A histidine on a helix of the target, a heme iron utilization protein from Gammaproteobacteria, lies near the middle of the site addressed here. Leucines, alanines and a phenylalanine form a nonpolar patch beside it, and acidic residues and arginines line the edges.

Target sequence: MTSQLAQHDYLRPEDTPALLDHLPTLGPITCVILHGGCVFEFSGDFPGGQRSESHLNLNNNGSGFHGHLSLGAMHRVRFQDRPHMGRASYAFVFENDQGQCLFKVFLGRDANGEVFEDQLAFFQQLRLQGSMTAHREYDA

Starting binder sequence: MSEKEALEIMKKALKKELKELKEELEENMKSEKKDVKLSVELRMEIFEVLRMIYKIEEMIEELQ

Backbone model:
């Protein structure tokens, strides 16, 4: 494929809040946090949250996966489409203003190990919307 | 009616629509005959409504 895919691999910046609010209804996913050589993975539904001016405060009834996401720290969301161990693998990669990964949300898999069809279709449709506006957003 | 009042009314209507869309998506996901095409359509509609709500919230903030 062409080098144009590099510019088409980002969610429209204005859509990040809507994506964050949609994650809890997406179905099972795996959230991956990489820190200092350590990897933490949380599988299941993404927790719902309450938005303040500065944070999305994730609430999982005080158990399991919960926390606080700094809205100002999240600069871009990259679409990652890269096979893993011979299987298709897809993630939303949340990046800071230096292009460093803050965390990833991988699309979930059914009992046969295949990525959920509705999650993938949603991912690809958002990716297409990003590609249609990417030139305007990055050239301004 | 002020511009801010008009925007608040629009936001309320969109939040009602959002709730209805989420309920429809949940119902489809619980169905034994899960309709994948409908699920994708509902997800995209929900996403668009969320985008509109956030744009309206930004406009209200600018009026303050």

The binder is a 64-residue miniprotein with two helices joined by a loop. Its second helix lies across the site, with V36 near target E117 and D118, R43 and F47 toward the middle, and Y54 against target P17. All structures and effects described come from computational prediction, and none has been confirmed by experiment. Substitutions always refer to the binder. Each mutant is built on and compared with the baseline, the best design up to that point, which is initially the starting binder.

L50G removes a second-helix side chain that rests on target A18 and D21. The binder bearing it is predicted to engage the target about as tightly as the baseline does, and L50 is retained. Glycine only grazes A18, while binder M29 picks up target D118 and binder R43 gains a hydrogen bond to target H22. The leucine's packing may contribute little, or these additions may offset its loss.

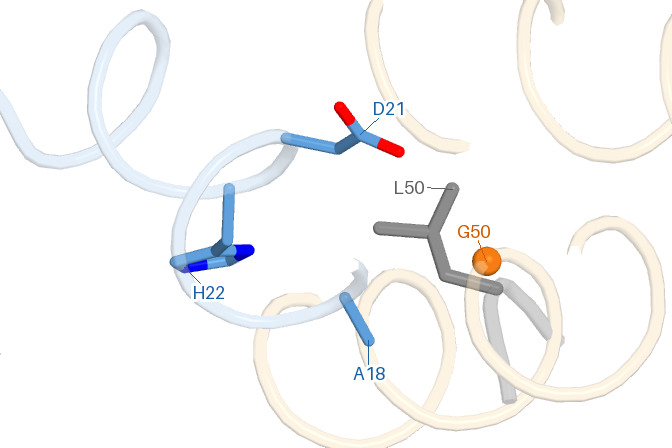
L50G near target A18, D21 and H22, with the old side chain in gray, the new one in orange and target residues in blue, as in all close-ups. In every panel, a dashed line is a polar contact in that particular model; a bond that most other predictions lack is treated as absent in the text.

K34N/L50Y replaces the same leucine together with a loop lysine that forms a salt bridge to target D118. If both substitutions are made, binding is likely to be comparable, so neither is kept. N34 has no persistent contact, whereas Y50 lies against target A18, D21 and H22 and hydrogen bonds to the D21 backbone. Both could be neutral, or their effects could cancel.

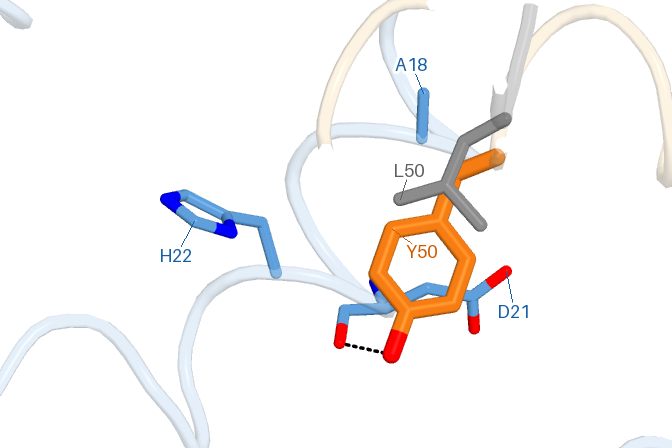
L50Y with target A18, D21 and H22.

Y54F deletes the hydroxyl of a second-helix tyrosine that contacts target P17, A18, D21 and R51 and hydrogen bonds to the latter two. The predicted result is no net effect on binding, and the baseline stands. Phenylalanine loses the hydrogen bonds but stays against target P17 and R51, and binder M29 again reaches target D118. The hydroxyl therefore appears dispensable when the ring remains.

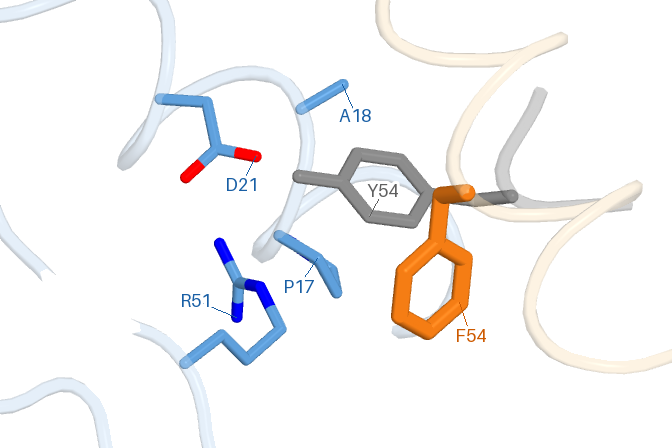
Y54F with target P17, A18, D21 and R51.

F47H alters the central phenylalanine, which sits among target D15, A18, L19 and L126. This mutant is predicted to engage the target less tightly than the baseline does and is discarded. It yields no reliable bound structure, so its contacts are unknown. A smaller, more polar ring is probably a poor partner for a patch built largely from alanine and leucine.

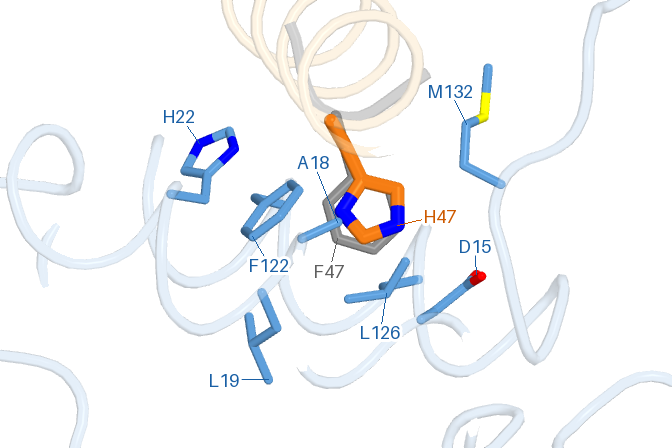
F47H with target D15, A18, L19, F122 and L126 among the surrounding residues.

S39Y enlarges a second-helix serine that makes only glancing contact with target D118. With this substitution, binding is likely to be poorer, and serine stays. The complex cannot be modelled with confidence. One plausible cause is that the space beside D118 is too narrow for an aromatic ring projecting from this position.

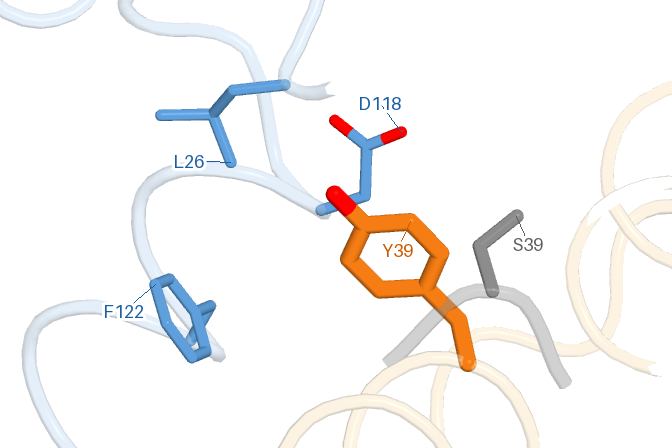
S39Y with target L26, D118 and F122.

V36L/F47Q changes the valine that lies against target E117 and D118 along with the phenylalanine on the nonpolar patch. A large impairment of binding is predicted, and the pair is dropped. No dependable placement of the binder emerges. Putting a polar amide against target L19 and L126 would fit the result for F47H, but the leucine at position 36 may share responsibility.

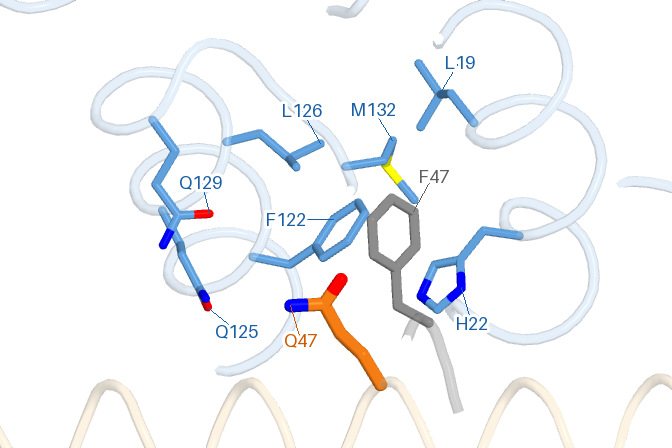
F47Q, from V36L/F47Q, with target L19, H22, F122 and L126 among its neighbors.

F47N/Y54D replaces both the ring that covers target L19 and L126 and the ring that covers target P17. The binder bearing these substitutions is expected to engage the target far less tightly than the baseline does, and it is not pursued. Its position on the target is uncertain. Short polar side chains presumably cannot replace the lost nonpolar surface, and D54 could be repelled by target D21, although the two effects cannot be separated.

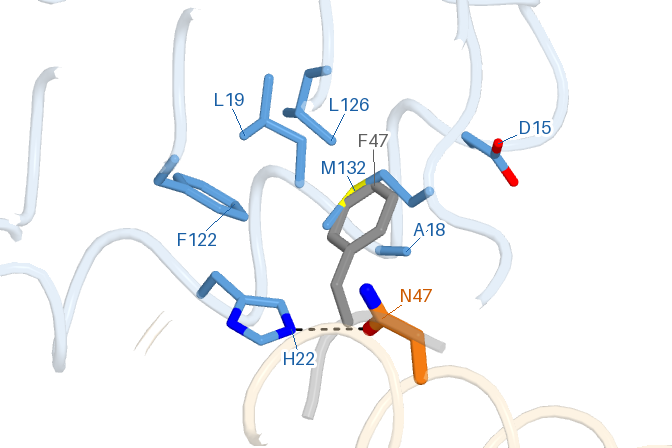
F47N, from F47N/Y54D, with target A18, L19, H22 and L126 among the residues shown.

V36I/R51E lengthens the valine beside target E117 and D118 and reverses the charge of binder R51, which forms a salt bridge with target D15 but also lies near target R12. If both are introduced, binding is likely to be comparable, leaving the baseline unchanged. I36 keeps the valine's contacts, and E51 touches target D15 and A18, trading proximity to one like charge for another. Binder Y54 loses its contact with A18 and its hydrogen bond to D21, while binder M29 and R43 gain the same interactions as in L50G. The D15 salt bridge seems not to be essential in this setting.

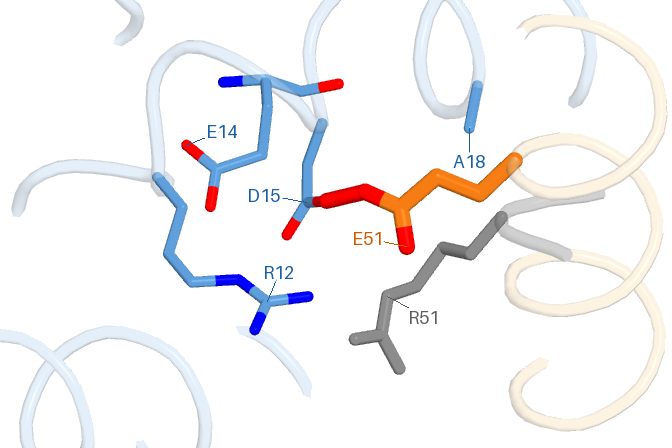
R51E, from V36I/R51E, with target R12, E14, D15 and A18.

R51K exchanges that same arginine, positioned between target D15 and R12, for the other strongly basic residue. A large enhancement of binding is predicted, and this mutant becomes the baseline. K51 preserves the salt bridge to D15 and is no longer close to R12 in this model. Binder F47 also extends to target H22, and binder M29 meets target D118. The slimmer lysine may reduce repulsion and let the helix seat better, though these modest changes do not fully explain the size of the gain.

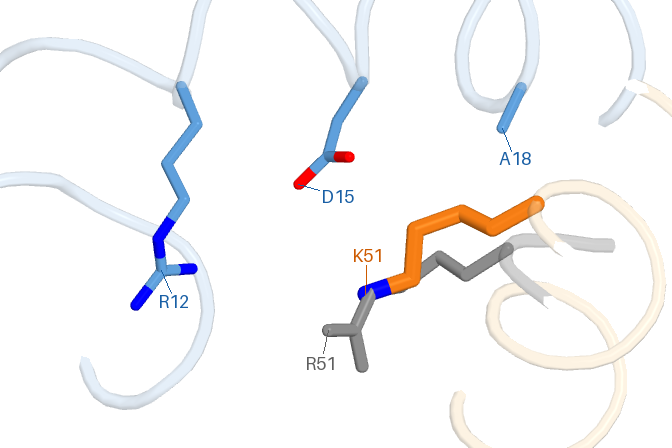
R51K with target R12, D15 and A18.

F47P/E61D replaces the phenylalanine, now touching target D15, A18, L19, H22 and L126, and shortens a glutamate that lies near target E53 at the end of the second helix. This binder is predicted to engage the target much less tightly than the baseline does and is set aside. No credible complex is obtained. Proline is the likelier cause, since it both removes the ring and disrupts helical hydrogen bonding, but E61D is not examined alone.

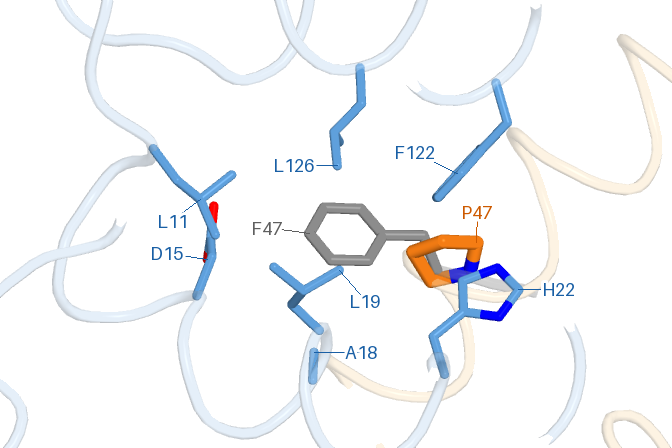
F47P laid onto the earlier design's pose, with target A18, L19, H22, F122 and L126 among the residues drawn.

K33D reverses the charge of a loop residue that has no lasting contact with the target. If it is made, binding is likely to be similar, and lysine is retained. The aspartate likewise stays clear of the target, which probably explains why the sign of the charge matters so little here.

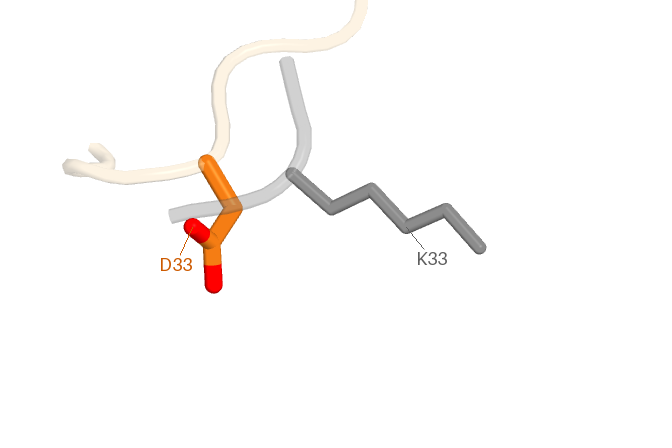
K33D, with no target residue close enough to be drawn.

V36E introduces an acid in place of the valine that rests on target E117 and D118. The modelled consequence is a large impairment of binding, so valine stays. E36 loses that packing and brings its negative charge close to both carboxylates. Repulsion at this acidic edge is the likely reason, consistent with the apparent tolerance of uncharged isoleucine in V36I/R51E.

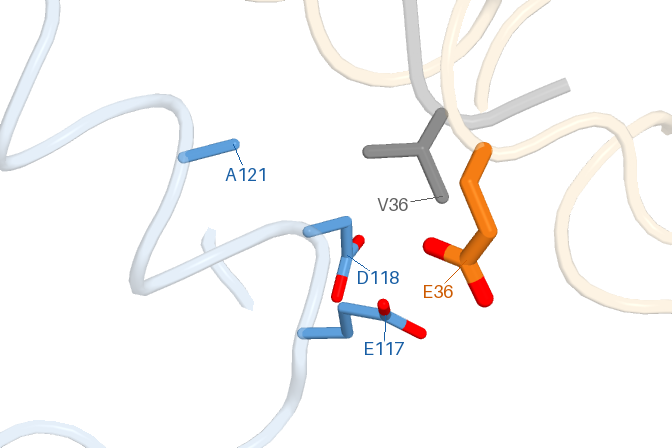
V36E with target E117, D118 and A121.

V40K/K51S changes a second-helix valine that contacts target A121 and Q125, as well as the lysine paired with target D15. The double mutant is predicted to engage the target far less tightly than the baseline does and is not carried forward. Its bound structure is too uncertain to interpret. A long, charged side chain may fit badly against A121, and serine may be too short to reach D15, but either or both could account for the loss.

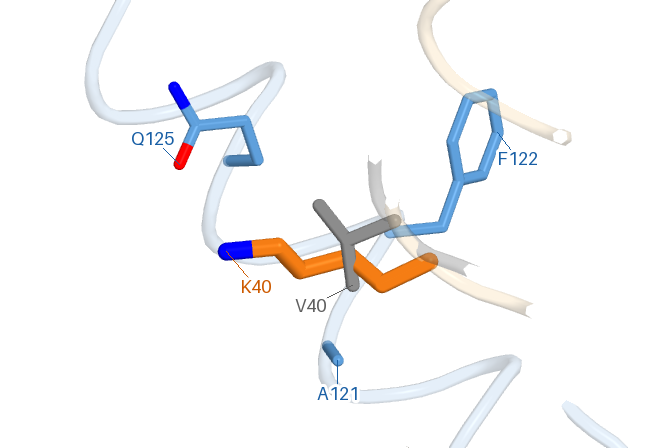
V40K, from V40K/K51S, with target A121, F122 and Q125.

Y54K replaces the tyrosine, which in the current baseline lies against target P17 and R51. With lysine here, binding is likely to be much poorer, and the tyrosine is kept. K54 still touches P17 but places a positive charge near target R51. Farther along the helix, binder R43 loses a backbone hydrogen bond to target H22, and binder F47 loses contact with that histidine. Together with Y54F, this suggests that the proline and arginine are best met by a flat, uncharged ring.

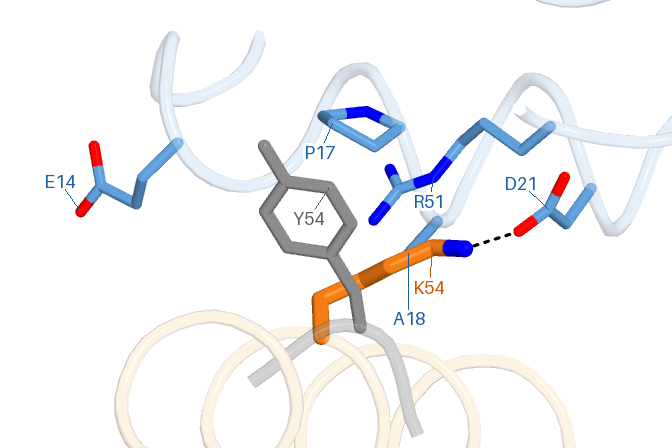
Y54K with target E14, P17, A18, D21 and R51.

L50Y is now made alone, on a baseline in which the leucine contacts target A18, D21 and H22. Impairment of binding is predicted, and leucine remains. Y50 touches the same residues and adds a hydrogen bond to the D21 backbone, so the contacts do not explain the decline. The contrast with K34N/L50Y could reflect the different residue at either position 34 or position 51.

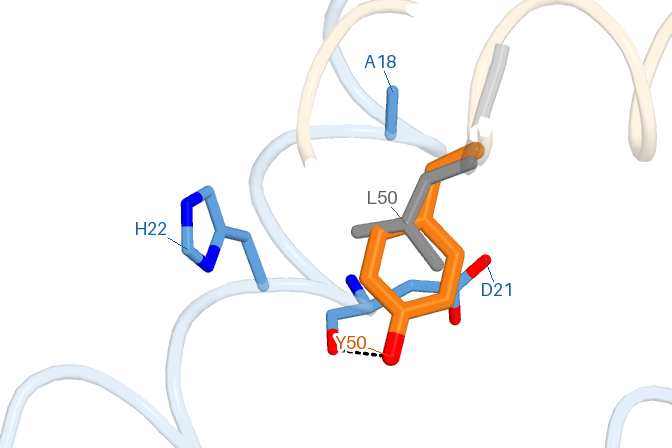
L50Y on the R51K baseline, with target A18, D21 and H22.

K22T shortens a lysine in the binder's first helix that just brushes target T25. The binder bearing it is expected to engage the target less tightly than the baseline does, and it is not adopted. Threonine makes the same marginal contact, leaving no evident cause at the interface. Its branched side chain is less favorable in a helix, which may unsettle the binder itself.

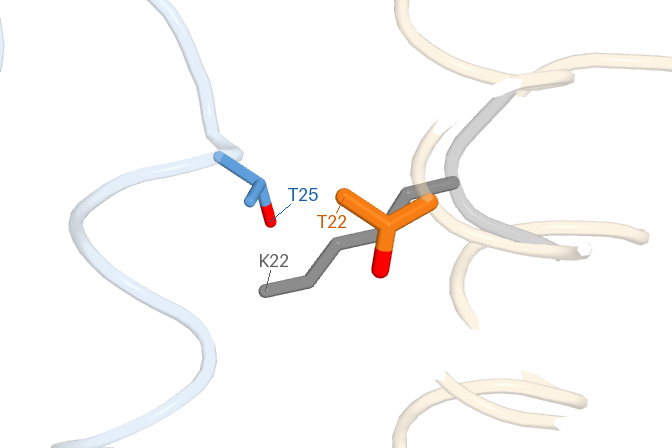
K22T with target T25.

R43Y replaces a second-helix arginine that lies on target H22, L26 and F122, forms a salt bridge with D118, and makes hydrogen bonds involving backbone atoms with H22, T25 and L26. If this substitution is made, binding is likely to be better, and R43Y joins R51K in the baseline. Tyrosine gives up the salt bridge and the bond to T25 but keeps the other interactions and lies against D118. Binder S39 now touches and hydrogen bonds to target D118, and binder L25 meets target T25, while the contacts of binder M29 with D118 and binder V40 with Q125 disappear. This largely nonpolar pocket seems to suit an uncharged occupant.

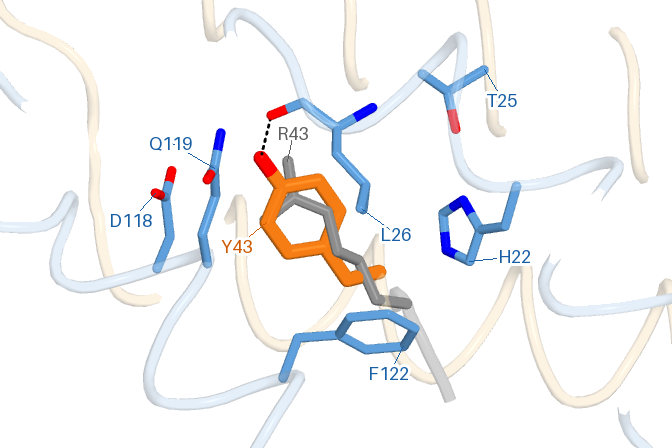
R43Y with target H22, T25, L26, D118, Q119 and F122.

E24Q/Y43M neutralizes a first-helix glutamate that has no stable target contact and replaces the tyrosine lying among target H22, L26, D118 and F122. Binding is predicted to be enhanced, and both substitutions enter the baseline. Q24 remains away from the target. M43 keeps the tyrosine's packing partners and the backbone hydrogen bond to H22 but lacks the bond to L26, and binder M29 settles against target L26 and G27. Flexible methionine may fit the pocket better and make room for the first helix, although a contribution from E24Q cannot be excluded.

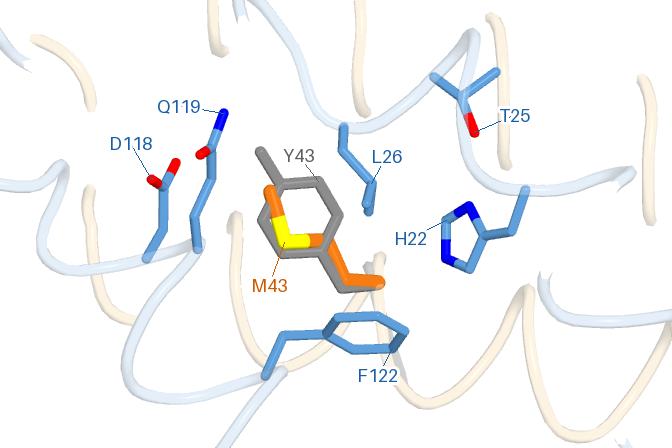
Y43M, from E24Q/Y43M, with target H22, T25, L26, D118, Q119 and F122.

The best design overall is E24Q/R43M/R51K relative to the starting binder. It is predicted to bind far better than the start, and its interface is modelled with confidence.

Final binder sequence: MSEKEALEIMKKALKKELKELKEQLEENMKSEKKDVKLSVELMMEIFEVLKMIYKIEEMIEELQ

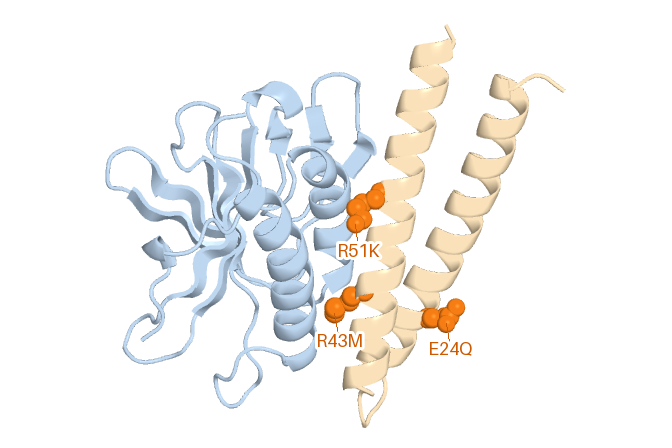
The whole final complex, with the target in pale blue, the binder in pale orange and the side chains that differ from the start as orange spheres.

For this target, the predictions favor a helix that presents uncharged, mostly nonpolar side chains along the middle of the site. Binder position 47 is best served by phenylalanine against target A18, L19, H22, F122 and L126, as every mutant replacing it fares worse. Position 43 prefers a sizable neutral residue, methionine or tyrosine, among target H22, L26 and F122, even at the cost of a salt bridge. Position 54 calls for an aromatic ring on target P17 and R51, with the hydroxyl apparently optional. Binder V40, M44, I46 and L50 complete this face, and L25 and M29 add contact from the first helix.

At the edges, the models favor a compact nonpolar residue at position 36, a small one such as serine at 39, and lysine over arginine at 51. The basis of that lysine preference remains uncertain, because in the final model K51 touches target D15 without a salt bridge and is again near target R12. The predictions argue against an acid beside target E117 and D118, lysine facing target R51, polar residues or proline at position 47, threonine at 22, and tyrosine at 39 or, in the K51 background, at 50.